The target is an N-acetyltransferase from Chloroflexota: MLEIRPATFEEILNLRHEVLRAGRPLESAYYPGDESGAGAHWGAWSGGELAACVSLYTVEGPSTQLRGAATAPQWRNRGIGEALMRTAIAAWWADTSAPRDLWCNARVAAITLYERLGFIPEGERFEFPQVGPHQRMRWVAP

The starting design is a 72-residue minibinder: NVEEEIKFVIRKLAAWFPEFKKLSEKEAREFYFLYEAGKKSKAGQDKADAFLKSKGIDVTWETAYMIVNEPD

Predicted complex (target, then binder):
Amino acid sequence: MLEIRPATFEEILNLRHEVLRAGRPLESAYYPGDESGAGAHWGAWSGGELAACVSLYTVEGPSTQLRGAATAPQWRNRGIGEALMRTAIAAWWADTSAPRDLWCNARVAAITLYERLGFIPEGERFEFPQVGPHQRMRWVAP
Amino acid sequence: NVEEEIKFVIRKLAAWFPEFKKLSEKEAREFYFLYEAGKKSKAGQDKADAFLKSKGIDVTWETAYMIVNEPD
Repeated sequence: MLEIRPATFEEILNLRHEVLRAGRPLESAYYPGDESGAGAHWGAWSGGELAACVSLYTVEGPSTQLRGAATAPQWRNRGIGEALMRTAIAAWWADTSAPRDLWCNARVAAITLYERLGFIPEGERFEFPQVGPHQRMRWVAP
Repeated sequence: NVEEEIKFVIRKLAAWFPEFKKLSEKEAREFYFLYEAGKKSKAGQDKADAFLKSKGIDVTWETAYMIVNEPD
């Protein structure tokens, strides 16, 4: 039974850290605004277990940046991360007070997932320090 | 508010590059304003690079910016 809902930073932090920042101090998984409550966090629960998370932030531009998309290894390849992000993006789009410009820095291995969600590549690929190749991608409204 | 921003930037960078822990409070503040200037110009980026190099921190403005502001 999959439940997708808004989450607190505290609810998603450990999964974000374990998936995206393994082996680093916990603070490597803090994004600007998390400690002051600024991020809009989302989680997907299966059987009471957090299976995936993602967060949306208002940043300079103004624009909305999607960050911290993570799916626990035991829950991968089941469409959970995609379903979660579709729900979060739909809620963001419906919020007319939010900046309408949505983008992310996608790991290259995840580009096709973001393309299914409506993102298109923008600019050149780049190396994220100590993590690997990334592609900036921008969401195009239907 | 600025003081909290300085602390966040330094803690985030120190989580990736422990060398940032050696900056004094005054040095961290000085770096922060150079870091912010780097968002606005290449000259600001060059100054931030030089500052970090002078402190023995082998990290560029671009690397710092990516880690703080554009995480995956």

The site has two sides. Binder helix 1 lies along the target's R21 to E35 stretch, while helix 5 and the tail reach target strand residues such as R67, N105, F128 and R136. All structures and binding effects here are computed, so read them as a model's plausible guesses rather than measurements.

## Round 1: W16F

Binder W16, in helix 1, rests against target R21, R24, S28, F128 and V131. With W16F, the binder is predicted to hold the target much more firmly. F16 keeps R21, R24 and S28 but trades F128 and V131 for Q130, which binder F17 now touches too. Binder E70 loses target W103. The smaller ring may let this end of the helix settle better in this design. W16F is carried forward.

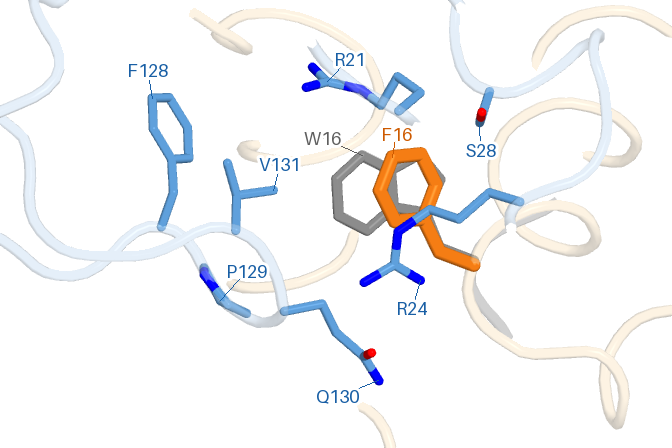
W16F near target R21, R24, S28 and Q130, with the old side chain gray, the new one orange and target residues blue. Dashes in these pictures mark polar contacts in a single prediction; the description keeps to bonds found in a majority of the models.

## Round 2: F17M and N69V

Binder F17, in the loop after helix 1, touches target Q130, and N69, in helix 5, hydrogen-bonds through its backbone to target R67. The predicted verdict on the pair is sharply reduced binding. V69 keeps that bond, but M17 only grazes Q130, and binder D72 loses its backbone bond to target G68. A flexible methionine may cover Q130 less well than a ring, though either edit could be responsible. Both are dropped.

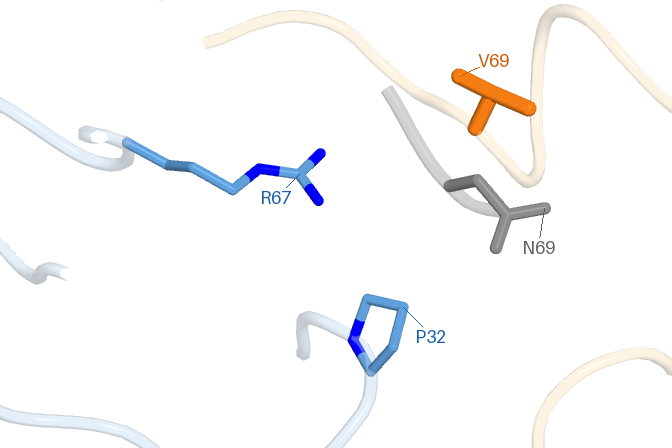
N69V with target P32 and R67.

## Round 3: E70G

Binder E70, in helix 5, has a salt bridge to target R136 and a backbone hydrogen bond to target N105. Upon E70G, the complex is expected to form about as readily. The bridge goes and the backbone bond stays. Among other shifts, binder P71 gains backbone bonds to target R21 and R67, while binder D72 loses its bridge to R21. Either the R136 bridge is worth little or the rearrangement compensates. The running best keeps E70.

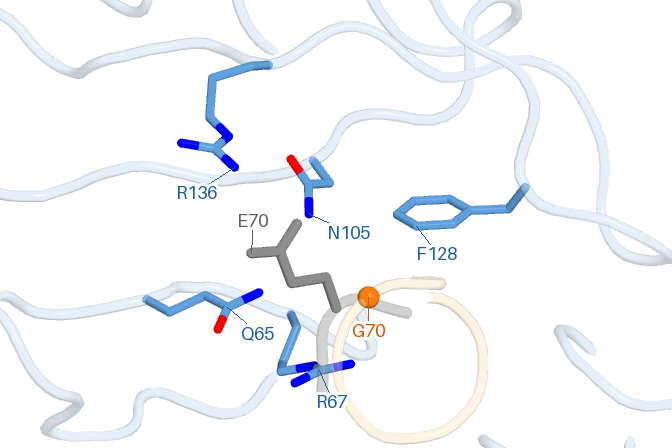
E70G with target R67, N105 and R136.

## Round 4: F8M

Binder F8, in helix 1, lies against target Y30, Y31 and P32. With F8M, the modelled binder holds the target far less firmly, and no reliable pose emerges. There are no new contacts to inspect, but tyrosines and proline make good partners for a flat aromatic ring, so hydrophobicity alone is probably not enough. F8 stays.

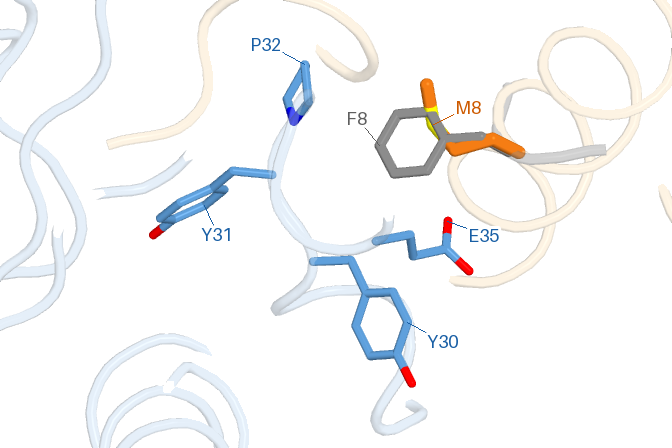
F8M beside target Y30, Y31 and P32.

## Round 5: K12L and P71I

Binder K12, in helix 1, touches target S28 and hydrogen-bonds to the backbone of S28 and Y30, with its positive charge close to target R21. Binder P71, in the tail, touches target Y31. The computed verdict on the pair is greatly improved binding.

L12 keeps only the S28 contact, shedding both the hydrogen bonds and the like-charge pairing. I71 nestles against target F128 and V131 and makes a backbone bond to R67. Helix 5 shifts too: binder V68 now bonds to target R67, N69 to target Q65, and T63 moves from target P129 to F128. Relieved repulsion and added hydrophobic contact are both plausible causes, and this round cannot separate them. Both edits join the running best.

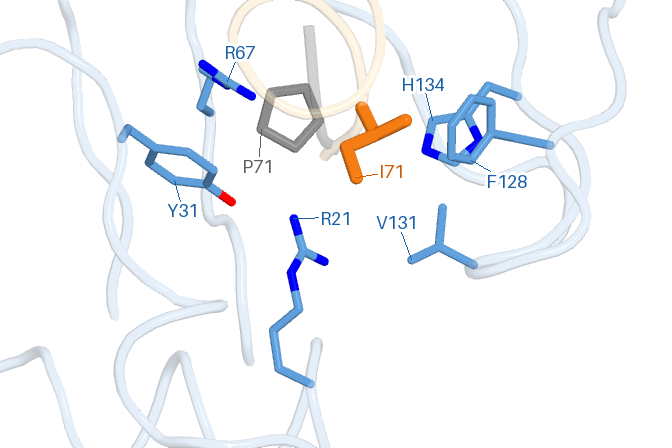
P71I with target Y31, R67, F128 and V131.

## Round 6: A15R and E70A

Binder A15, in helix 1, sits against target P25, E27 and S28. Binder E70 bonds to target N105 through backbone and side chain, and bridges to R136. Upon this double edit, the complex is predicted to form far less readily, and the model cannot place the binder with confidence. Glycine was tolerated at 70 in an earlier design, so I suspect the long arginine crowds position 15, but neither edit is isolated. Both are dropped.

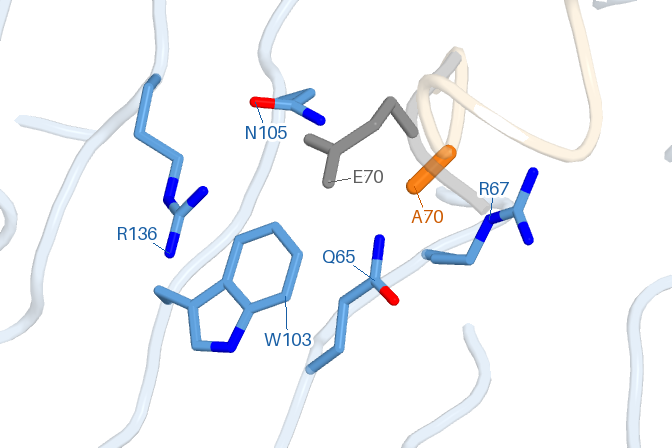
E70A with target W103, N105 and R136.

## Round 7: L12Y and I71T

Binder L12 touches target S28, and binder I71 covers target F128 and V131. With L12Y and I71T, the binder is expected to hold the target much less firmly. Y12 reaches target Y30 and hydrogen-bonds to R21, R67 and the S28 backbone. T71 keeps the backbone bond to R67 but leaves F128 and V131, and binder A15 and F16 lose target E27 and Q130, respectively. The new polar bonds apparently fail to pay for the lost packing. Neither edit is kept.

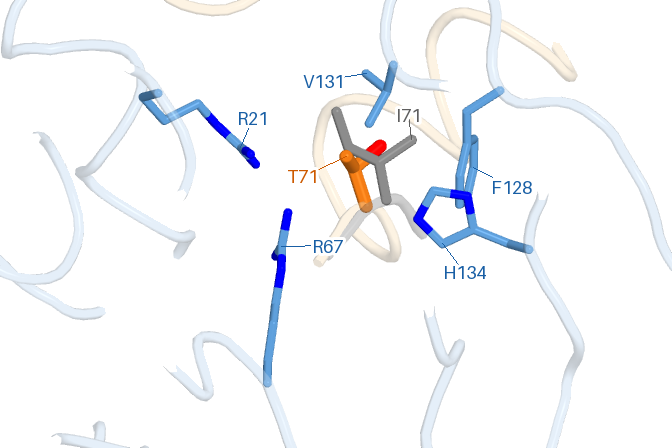
I71T with target R67, F128 and V131.

## Round 8: A15W

Binder A15 has just a methyl group facing target P25, E27 and S28. The modelled verdict on A15W is much reduced binding. W15 touches P25 and S28 but not E27, binder R11 loses its salt bridge to target E35, and F16 comes away from target S28 and Q130. Losses on both sides suggest that the bulky ring props helix 1 off the surface. A15 stays.

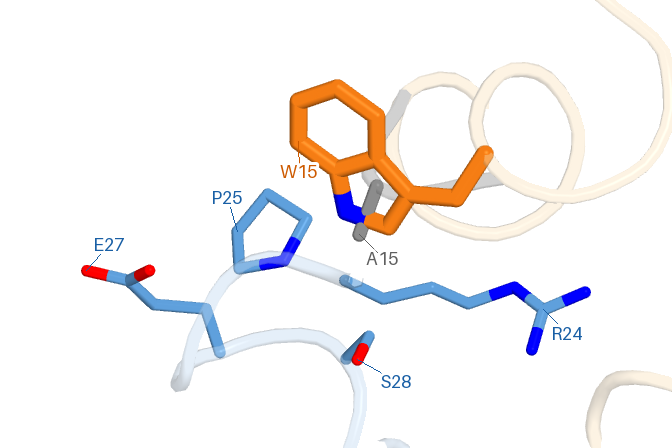
A15W against target P25, E27 and S28.

## Round 9: A15S

This edit adds a hydroxyl to binder A15, beside target P25, E27 and S28. Upon A15S, the complex is predicted to form about as readily. S15 keeps those contacts and adds a hydrogen bond to the S28 backbone. Serine seems small enough to fit, and its bond may merely replace one with water. The running best is unchanged.

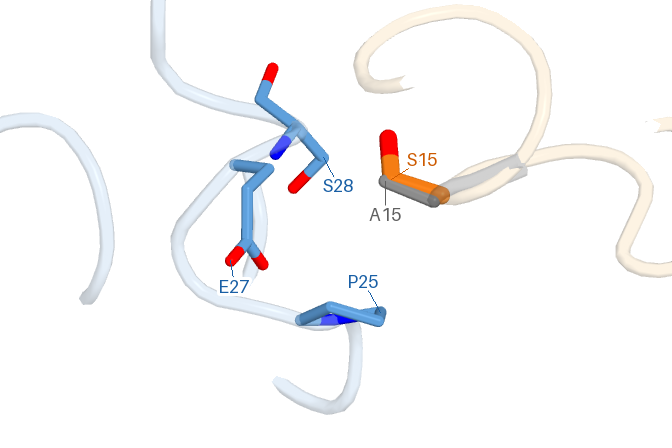
A15S against target P25, E27 and S28.

## Round 10: F8H and I71Y

Binder F8 covers target Y30, Y31 and P32, while I71 covers target F128 and V131. With both edits, the binder is computed to hold the target far less firmly, and it finds no trustworthy pose. Histidine is smaller and more polar than phenylalanine, and tyrosine may be too large at 71. Either could explain the result, and both are dropped.

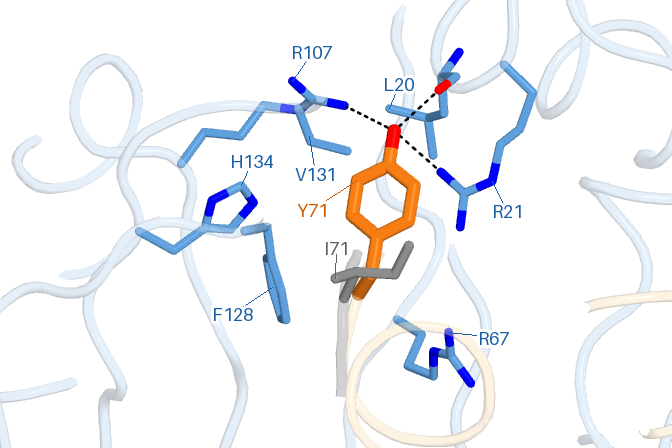
I71Y with target R21, R67, F128 and V131.

## Round 11: L12R

Binder L12 is an uncharged contact for target S28. The predicted verdict on L12R is sharply reduced binding. R12 recovers the starting lysine's hydrogen bonds to the target backbone at S28 and Y30, but puts positive charge near target R21 and R67. Binder F16 loses target Q130, and V68 and N69 lose their backbone bonds to the target. Repulsion likely outweighs the recovered bonds. L12 stays.

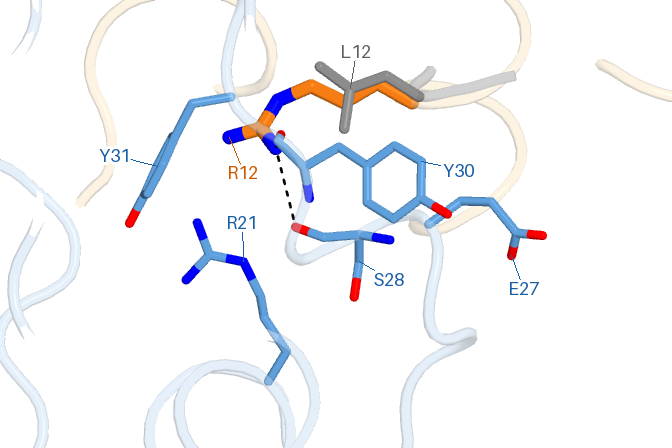
L12R with target R21, S28 and Y30.

## Round 12: F8E and E70Q

Binder F8 rests on the target's Y30 to P32 patch, and E70 engages target N105 and R136. Upon F8E and E70Q, the complex is expected to form far less readily, with no dependable pose. A carboxylate on that largely nonpolar patch is the likelier problem, given round 4, though neutralizing E70 may contribute. Neither edit is kept.

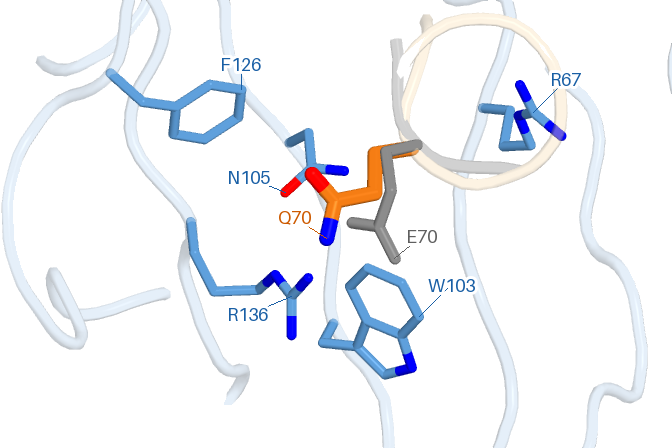
E70Q with target N105 and R136.

## Round 13: F16V

Binder F16 spans target R21, R24, S28 and Q130. With F16V, the binder is predicted to hold the target much less firmly, and its placement becomes uncertain. Valine is probably too short to span those residues, and its beta branch is a poor fit for a helix. F16 stays.

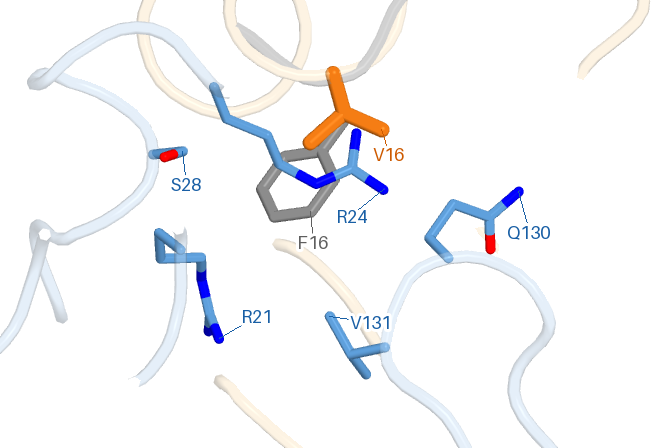
F16V laid onto the earlier design's pose, near target R21, R24, S28 and Q130.

## Round 14: N69H

Binder N69 meets target Q65 through a backbone hydrogen bond. The computed verdict on N69H is essentially unchanged binding. H69 makes the same bond, and binder V68 picks up target P32. A contact made by the main chain can plausibly survive a change of side chain. The running best keeps N69.

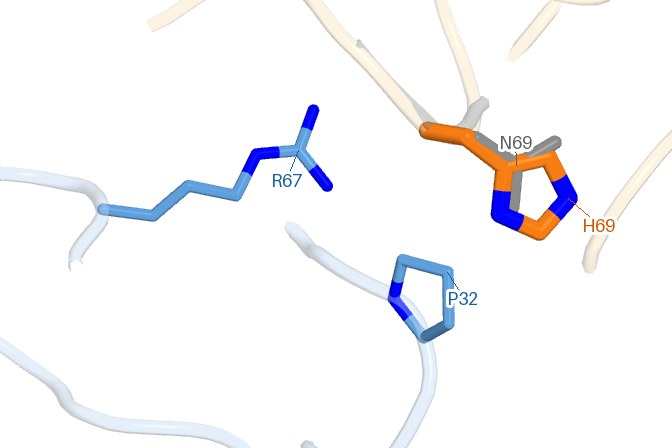
N69H with target P32 and R67.

## Round 15: L12F

Binder L12 presents a branched aliphatic side chain to target S28. Upon L12F, the modelled complex forms much less readily. F12 adds contact with target Y30, but binder A15 loses target E27, and the F16 and F17 rings leave target Q130, although F16 gains a backbone bond to it. Tyrosine came with similar losses in round 7, so a ring here may nudge helix 1 out of position. The edit is dropped.

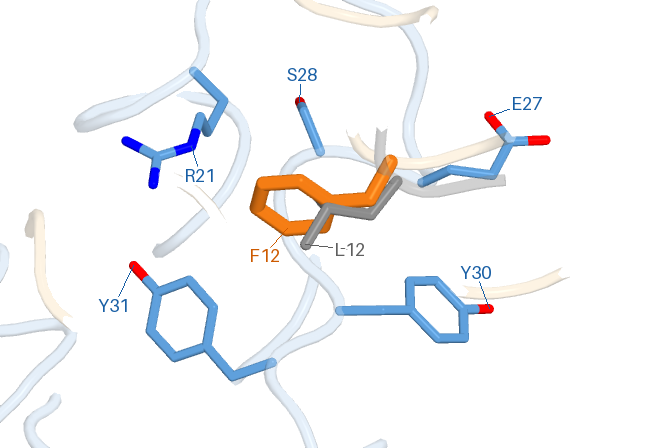
L12F with target R21, S28 and Y30.

## Round 16: L12E

This edit puts a negative charge on binder position 12, where leucine touches target S28. With L12E, the binder is expected to hold the target far less firmly, and no convincing pose appears. Attraction to target R21 is evidently not enough. My guess is that a carboxylate is costly to bury beside the target's backbone carbonyls. L12 stays.

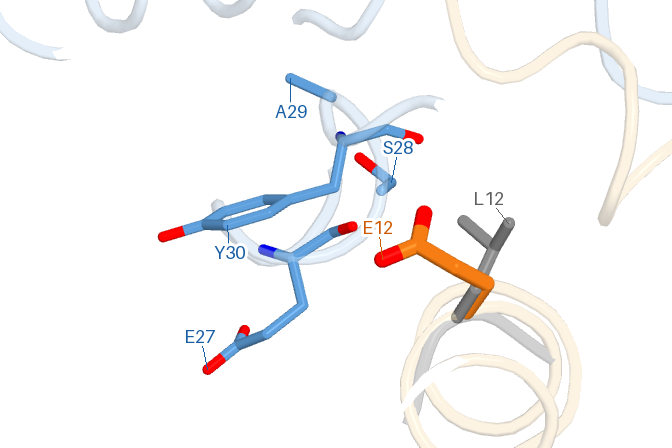
L12E laid onto the earlier design's pose, near target E27, S28 and Y30.

## Round 17: F16W

Binder F16, against target R21, R24, S28 and Q130, returns to the starting tryptophan. The predicted verdict on F16W is roughly unchanged binding. W16 keeps R21, R24 and S28, and swaps Q130 for V131. Round 1's large preference for phenylalanine thus seems to depend on context, since L12 and I71 are now present, but the contacts do not show why. The running best keeps F16.

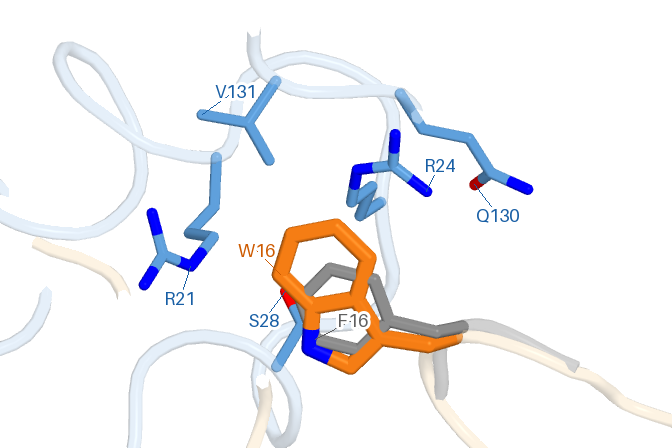
F16W with target R21, R24, S28, Q130 and V131.

## What the predictions favor

The best design comes from round 5 and carries K12L, W16F and P71I. It has a confidently modelled interface and is predicted to bind far better than the start.

Its sequence is: NVEEEIKFVIRLLAAFFPEFKKLSEKEAREFYFLYEAGKKSKAGQDKADAFLKSKGIDVTWETAYMIVNEID

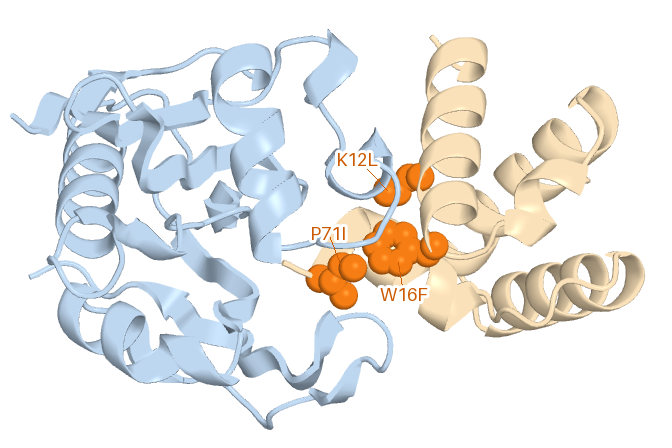
The final complex, with the target pale blue, the binder pale orange and side chains that differ from the start as orange spheres.

On binder helix 1, the predictions favor a close fit. Position 8 wants phenylalanine against target Y30, Y31 and P32, where even methionine falls short. Position 12 does best with leucine at target S28, and poorly with rings or either charge. Position 15 should stay small, alanine or serine, against target P25, E27 and S28. Position 16 wants an aromatic ring by target R21 and R24, with phenylalanine the safer choice across designs.

At the other end, binder T63, M66, I67 and I71 gather around target F128, while the backbone from V68 to D72 hydrogen-bonds to the target. Isoleucine is the favored residue at 71, though it was only ever changed alongside another edit. Positions 69 and 70 look more forgiving, having accepted histidine and glycine, respectively. Above all, the predictions argue against crowding helix 1, removing its aromatic rings, or giving up nonpolar contact to gain hydrogen bonds.